# Mutations in a minibinder against a TusA family sulfurtransferase

The target is a bacterial sulfurtransferase of the TusA family.

Target sequence: MSAPDRPGVTRRLDTRGSYCPRPVIDTDKAMRELAAGEVLEVLADDIGVKLDLPAWCRAHRQRLLAVEEEGRLIRVLIMKVGDSP

Starting binder sequence: HLNLTDEDYYYLLENLDEFIEEVKENVDDEELRDKVIKYAKHFQKDLKEYLKDGGSARTFKFLTMSFFLHAEKILEGTNFDALEFFREFFLN

Predicted complex (target, then binder):
Amino acid sequence: MSAPDRPGVTRRLDTRGSYCPRPVIDTDKAMRELAAGEVLEVLADDIGVKLDLPAWCRAHRQRLLAVEEEGRLIRVLIMKVGDSP
Amino acid sequence: HLNLTDEDYYYLLENLDEFIEEVKENVDDEELRDKVIKYAKHFQKDLKEYLKDGGSARTFKFLTMSFFLHAEKILEGTNFDALEFFREFFLN
């Protein structure tokens, strides 16, 4: 069983069982629905996500808060950033 | 600055179809060849669904780049240069 929800997470997106491009597509869609300051937690088991989501954050100027691994589980935390540089 | 149009989508699909054919012709390792072709076909399907939902141009470009970087990783150690297709895509 996964650990309890982390404090400050607004939305949890479970992409386990899928692989590129689906985890990135789902992250993109979820992030568009968040308000500035809200935090998305993405759960994944595709190793490509460790490279893809940090790169996605840089390309979209969103704030990557954490990338954590626990066995095959990859947990990525992303904060929504508004229309500022 | 690129707005996505039906023409951009078809251009990528044609480029991916060509990529698949070049992999079939030039990658000797059956396991690697089959893996990357399956991946490319899944990418085409998921990308089509993404664009139908009103996908952004920025994410579209990112997904295309990510695909070819991942394909290059799959084909590491072969003579096939998947990144050549990525560079050609952005030159046109």

Every structure and outcome described here is computed, and none rests on a binding measurement.

## 1. N15I and S66L

After N15I and S66L, predicted binding improves. Binder position 15, in helix 1, makes no stable target contact with either side chain. In helix 3, S66 hydrogen-bonds to target D52, whereas L66 lies against target C20, V24 and D52. This added nonpolar contact plausibly outweighs the lost hydrogen bond, although neither mutation is tested alone. Binder F43 also gains contact with target C20, while binder R58 loses its hydrogen bond to the backbone of target A59. Both mutations enter the baseline.

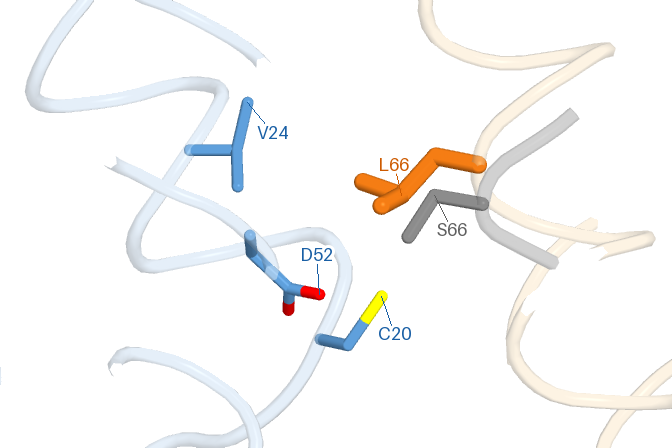
S66L beside target C20, V24 and D52, with the old side chain in gray, the new one in orange and target residues in blue. Throughout, dashed lines are the polar contacts of just the one model drawn; some don't hold up in repeat predictions, and the text doesn't count them.

## 2. F62L and L63H

F62L with L63H may render the binder much less potent than the baseline. In helix 3, binder F62 covers target V24, A55, W56, A59 and H60, and L63 meets target V24 and I25. The variant has no reliably modelled binding position, so its contacts are unknown. A polar histidine may suit these aliphatic neighbors poorly, but its effect cannot be separated from that of F62L. Neither mutation is kept.

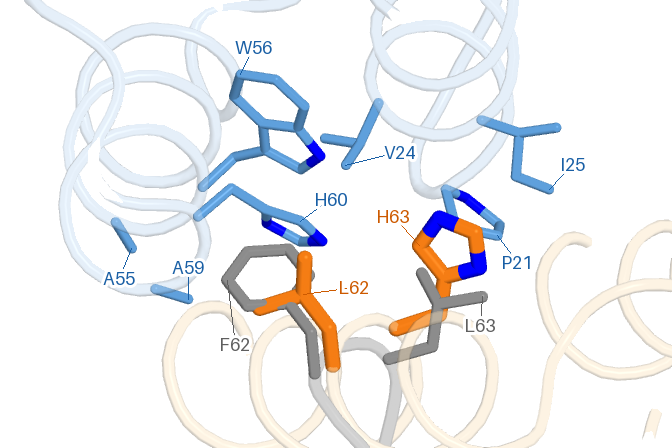
F62L and L63H with target P21, V24, I25, A55, W56, A59 and H60.

## 3. F62K

The predicted interaction between the target and the F62K variant suffers greatly. No dependable complex emerges to show where the lysine sits. The phenylalanine it replaces faces a largely nonpolar patch around target V24, A55, W56 and A59, where a charged amine would probably give up water with little compensation. The baseline retains F62.

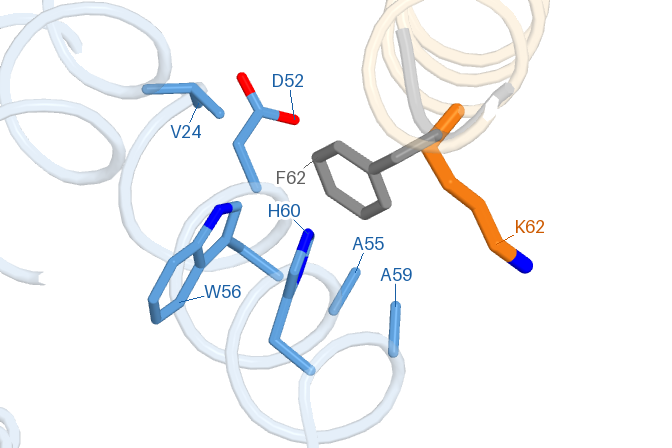
F62K with target V24, D52, A55, W56, A59 and H60.

## 4. Y50I

With Y50I in the binder, predicted binding goes down sharply. Binder Y50, in helix 2, rests against target I25 and hydrogen-bonds to target D28 and R32. Isoleucine is shorter and has no hydroxyl, so it presumably cannot serve both the nonpolar and polar partners. The variant's placement is too uncertain to confirm this, and Y50 stays.

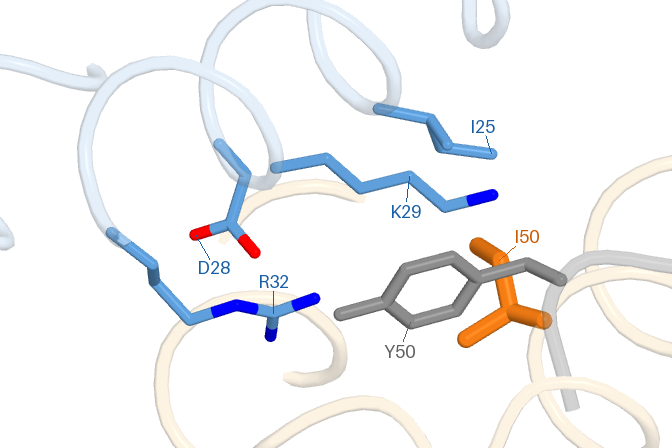
Y50I, laid onto the baseline's pose, with target I25, D28, K29 and R32.

## 5. Y39W

Once Y39W is made, the modelled interaction is strengthened. In helix 2, binder Y39 contacts target C20, while W39 lies against the neighboring Y19 in the same target loop. The broader indole ring may offer a better surface for that aromatic partner. W39 is carried forward.

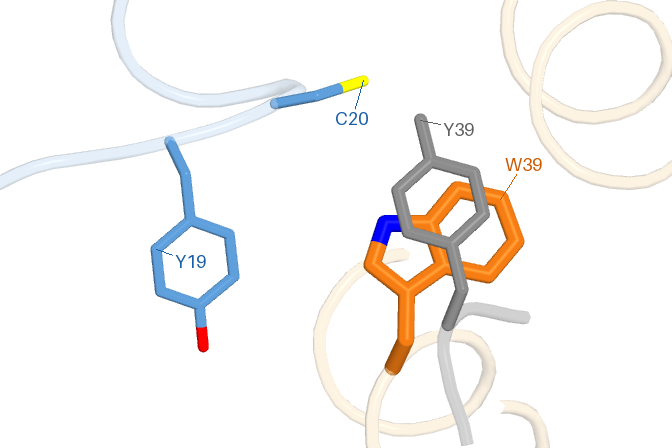
Y39W beside target Y19 and C20.

## 6. R58K

For R58K, the likely result is no change in binding. Binder R58, in helix 3, leans on target H60, and K58 does the same. Both side chains are long and positively charged, which suggests that this contact does not specifically require arginine. The baseline keeps R58.

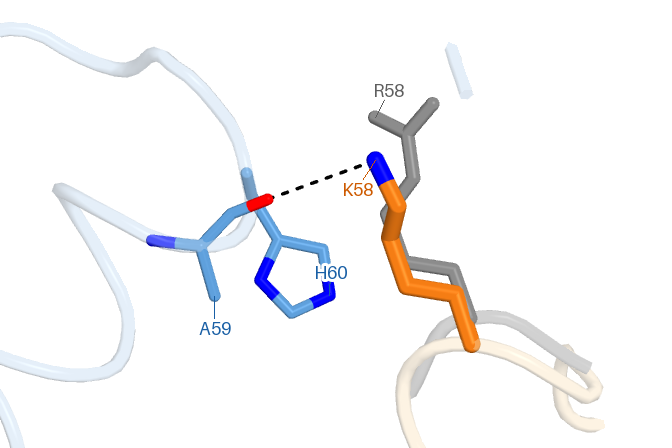
R58K near target A59 and H60.

## 7. L66Y

Predicted binding deteriorates severely after L66Y. Binder L66 sits against target C20 and D52, but the tyrosine variant cannot be placed on the target with confidence. A long, rigid aromatic side chain may be too bulky for a space that accepts serine or leucine. The mutation is dropped.

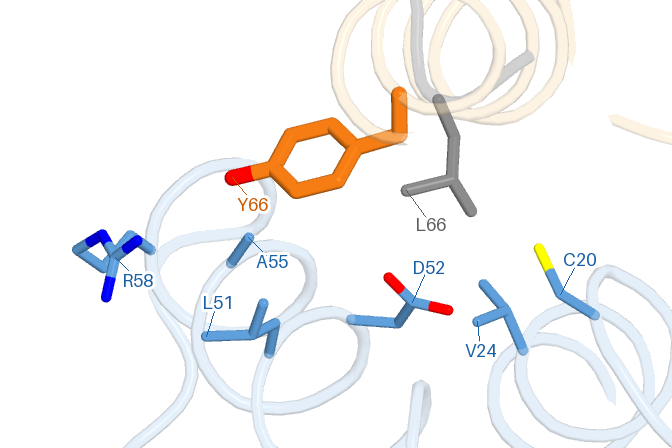
L66Y with target C20, V24, L51, D52, A55 and R58.

## 8. D46S

D46S may make the binder more potent than the baseline. Binder D46, in helix 2, contacts target P21 and forms a salt bridge with target R22. Serine keeps the proline contact and gives up the salt bridge. Meanwhile, binder H42 gains a hydrogen bond to the backbone of target Y19 and a contact with R22. The smaller, neutral side chain may let the helix settle better against this part of the target, repaying the lost charge pair. S46 joins the baseline.

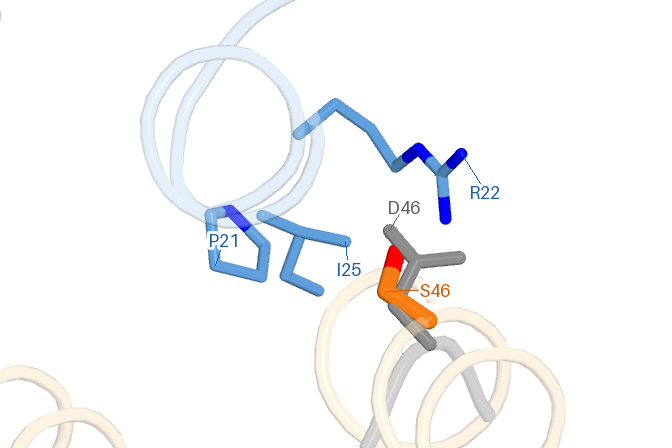
D46S with target P21, R22 and I25.

## 9. S46G and L66N

The modelled interaction suffers heavily with S46G and L66N. Binder S46 rests on target P21, whereas G46 only grazes P21 and I25. N66 hydrogen-bonds to target D52 but lacks leucine's contact with target C20. Binder H42 and H70 also lose their respective contacts with target R22 and C20.

Both mutations reduce packing, and glycine can destabilize a helix, so either could be responsible. As in variant 1, the design with leucine at 66 fares better than the one with a hydrogen bond there. Neither mutation is retained.

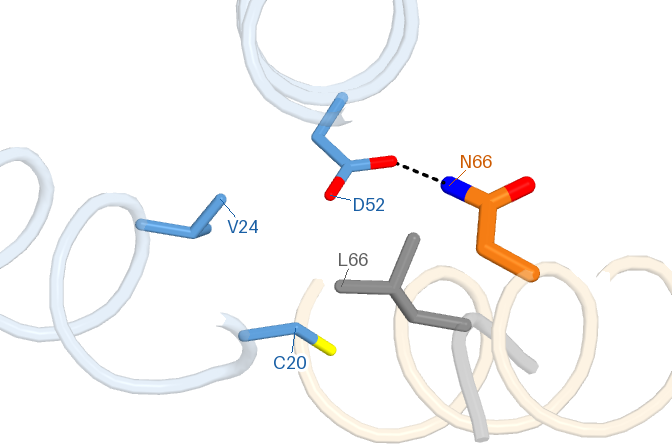
L66N with target C20, V24 and D52.

## 10. Y50S and G55R

When Y50S and G55R are made together, predicted binding falls steeply. Binder S50 still meets target I25 but loses tyrosine's hydrogen bond to target D28. Binder loop position 55 only brushes target R32, whether it holds glycine or arginine, and binder H42 loses contact with target R22.

The result agrees with Y50I in suggesting that tyrosine's reach and hydroxyl matter. However, replacing a flexible loop glycine and adding positive charge near R32 could also contribute. The baseline is unchanged.

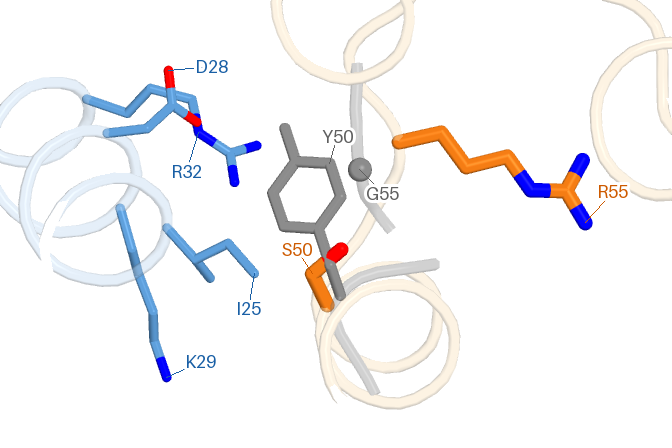
Y50S and G55R with target I25, D28, K29 and R32.

## 11. E31K

With E31K, the predicted interaction is preserved at about the baseline level. Binder position 31, in helix 2, has no persistent target contact before or after the mutation, which probably explains why reversing its charge matters little. E31 remains.

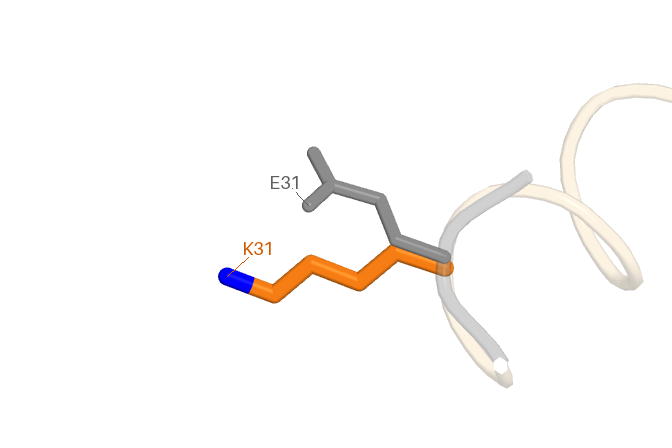
E31K, with no target residue close enough to be drawn.

## 12. L47M and F62V

The likely result of L47M with F62V is better binding. In helix 2, binder L47 has no stable target contact, and M47 just reaches target P21. V62 gives up phenylalanine's broad coverage and only skims target A55, W56 and A59. Elsewhere in helix 3, R58 gains contact with target A59, T59 a hydrogen bond to target W56, and L63 contact with target P21. In exchange, binder L66 and H70 lose target C20, and binder H42 loses its bond to the backbone of target Y19.

A smaller nonpolar residue at 62 may let helix 3 reseat, though the credit cannot be divided between the mutations. The aromatic ring appears dispensable in this background, so its removal alone may not explain variants 2 and 3. Both mutations are carried forward.

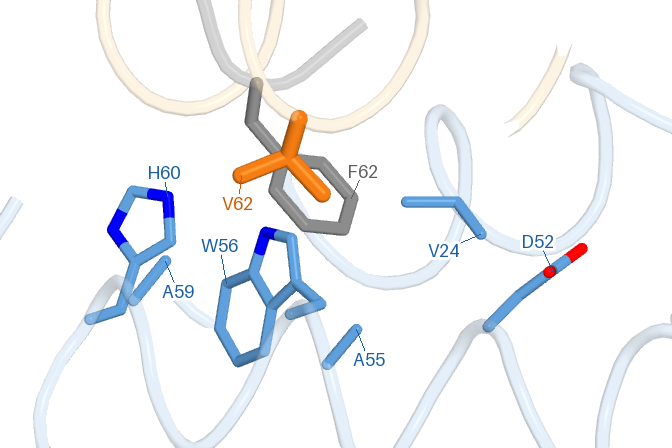
F62V with target V24, D52, A55, W56, A59 and H60.

## 13. S46I and L63F

After S46I and L63F, predicted binding deteriorates drastically, and no trustworthy bound arrangement is found. In the baseline, binder S46 and L63 both meet target P21, with L63 also contacting target V24 and I25. Enlarging both side chains may crowd the proline, although either mutation could be enough by itself. Both are discarded.

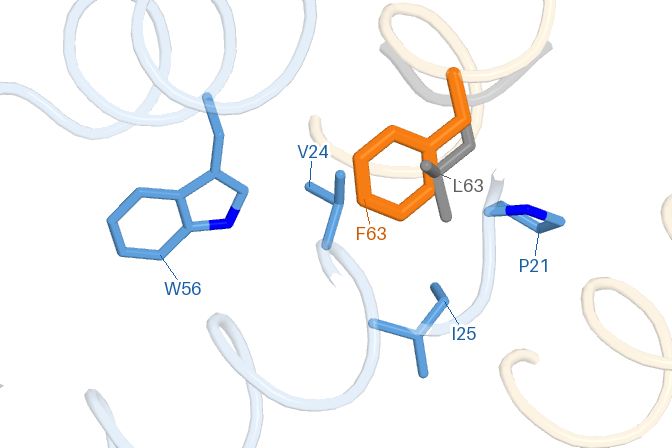
L63F with target P21, V24, I25 and W56.

## 14. S56D

S56D is expected to leave the binder about as potent as the baseline. Binder S56 lies in a loop, in glancing contact with target D28, R32 and H60. Aspartate brings a negative charge close to D28 without an evident penalty, perhaps because the position is peripheral and the nearby R32 offsets the repulsion. S56 is kept.

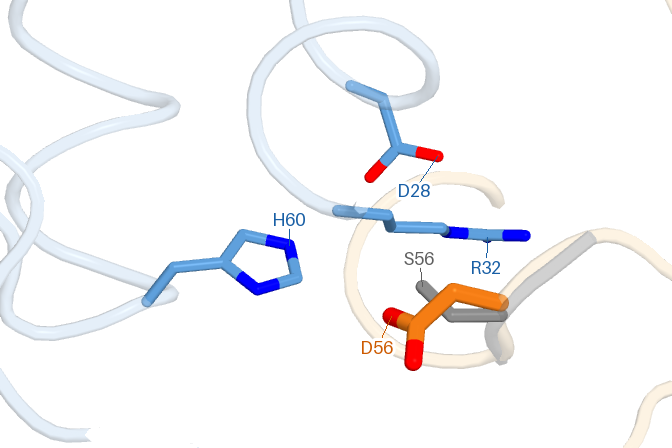
S56D near target D28, R32 and H60.

## 15. T59F

The predicted interaction with the T59F variant suffers greatly. Binder T59, in helix 3, hydrogen-bonds to target D28, W56 and H60 while fitting against D28 and W56. F59 contacts target V24, W56 and H60, but its ring cannot replace those bonds. Binder L63 also loses target P21 and V24, and L66 loses target A55, although H70 regains target C20. The bulky ring probably both removes a polar anchor and disturbs the seating of the helix. T59 stays.

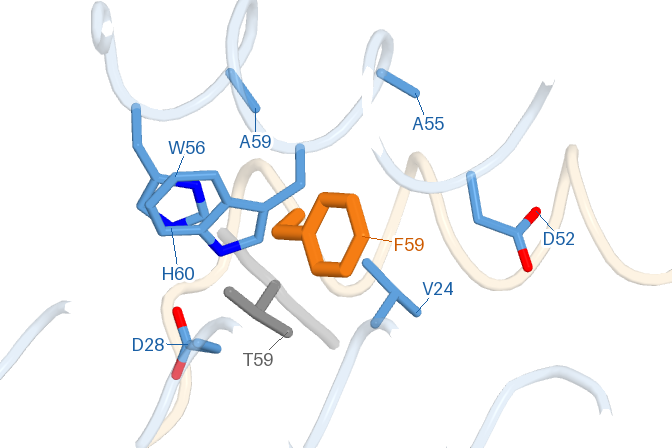
T59F with target V24, D28, D52, A55, W56, A59 and H60.

## 16. R58T

With R58T, predicted binding goes down. In the present baseline, binder R58 contacts target A59 and H60 and hydrogen-bonds to the A59 backbone. Threonine keeps the contacts but not the bond. Binder W39, L63 and L66 also lose contact with target C20, P21 and L51, respectively. Since lysine is tolerated in variant 6, where the baseline lacks that bond, length or positive charge may matter as well. R58 is retained.

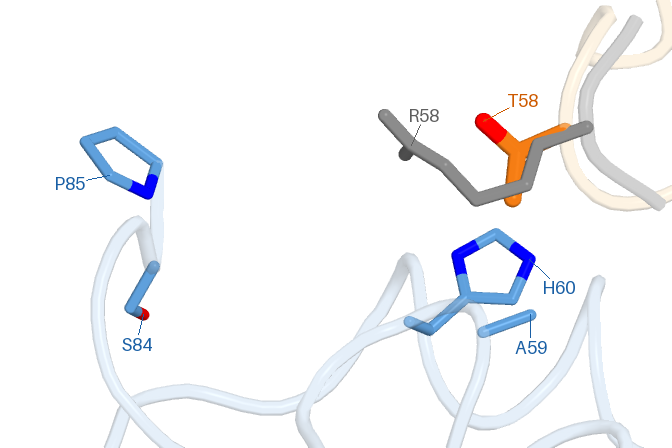
R58T with target A59, H60, S84 and P85.

## 17. Q44K

Once Q44K is made, the modelled interaction stays at roughly the baseline level. Neither glutamine nor lysine at this helix 2 position of the binder holds a contact with the target, so the added charge probably has no partner there. The mutation is not adopted.

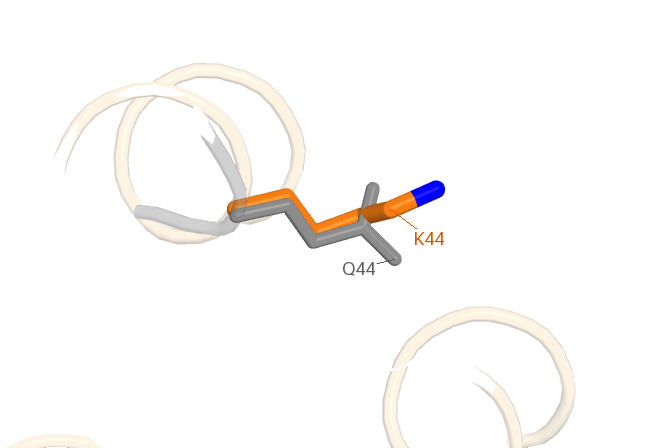
Q44K, with no target residue near enough to be shown.

## Final design and target preferences

The best design is variant 12, which carries N15I, Y39W, D46S, L47M, F62V and S66L. Its interface is modelled with confidence, and it is predicted to bind far better than the starting binder.

Final binder sequence: HLNLTDEDYYYLLEILDEFIEEVKENVDDEELRDKVIKWAKHFQKSMKEYLKDGGSARTFKVLTMLFFLHAEKILEGTNFDALEFFREFFLN

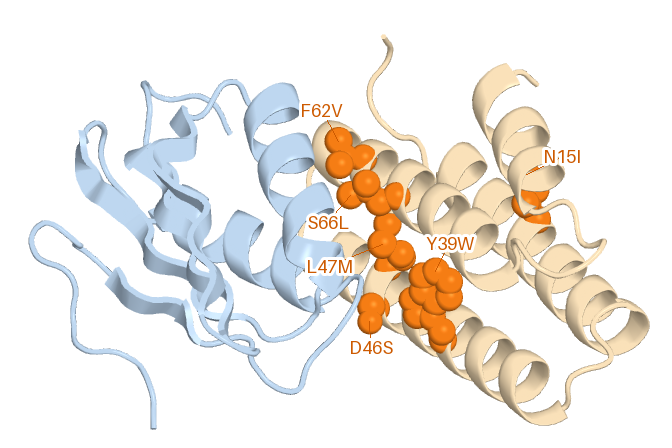
The whole final complex, with the target in pale blue, the binder in pale orange and side chains that differ from the start as orange spheres.

Along binder helix 2, the predictions favor tryptophan at 39 against target Y19 and C20, a small serine at 46 against target P21, and tyrosine at 50 spanning target I25 and D28. Binder H42 and F43 add contact with target Y19 and P21, while E49 and D53 form salt bridges with target R22 and K29, though none of these is tested by mutation.

Along helix 3, they favor a long, basic residue at 58 beside target A59 and H60, and threonine at 59 to hydrogen-bond with target D28, W56 and H60. Moderately sized aliphatic residues appear to suit the rest: valine at 62 (tested only with M47), leucine at 63 against target P21, V24 and I25, and leucine at 66 against target L51, D52 and A55. Binder H70, also untested, hydrogen-bonds to target D52.

The predictions argue against aromatic bulk at binder positions 59 and 66, lysine at 62, isoleucine at 50 and threonine at 58. Paired mutations also suggest caution over changing L63, shrinking Y50, placing glycine or isoleucine at 46, or making 66 polar. The charge changes at 31, 44 and 56 offer no predicted gain. Overall, the models favor closely fitted nonpolar contact around target P21 and V24, anchored by hydrogen bonds at target D28.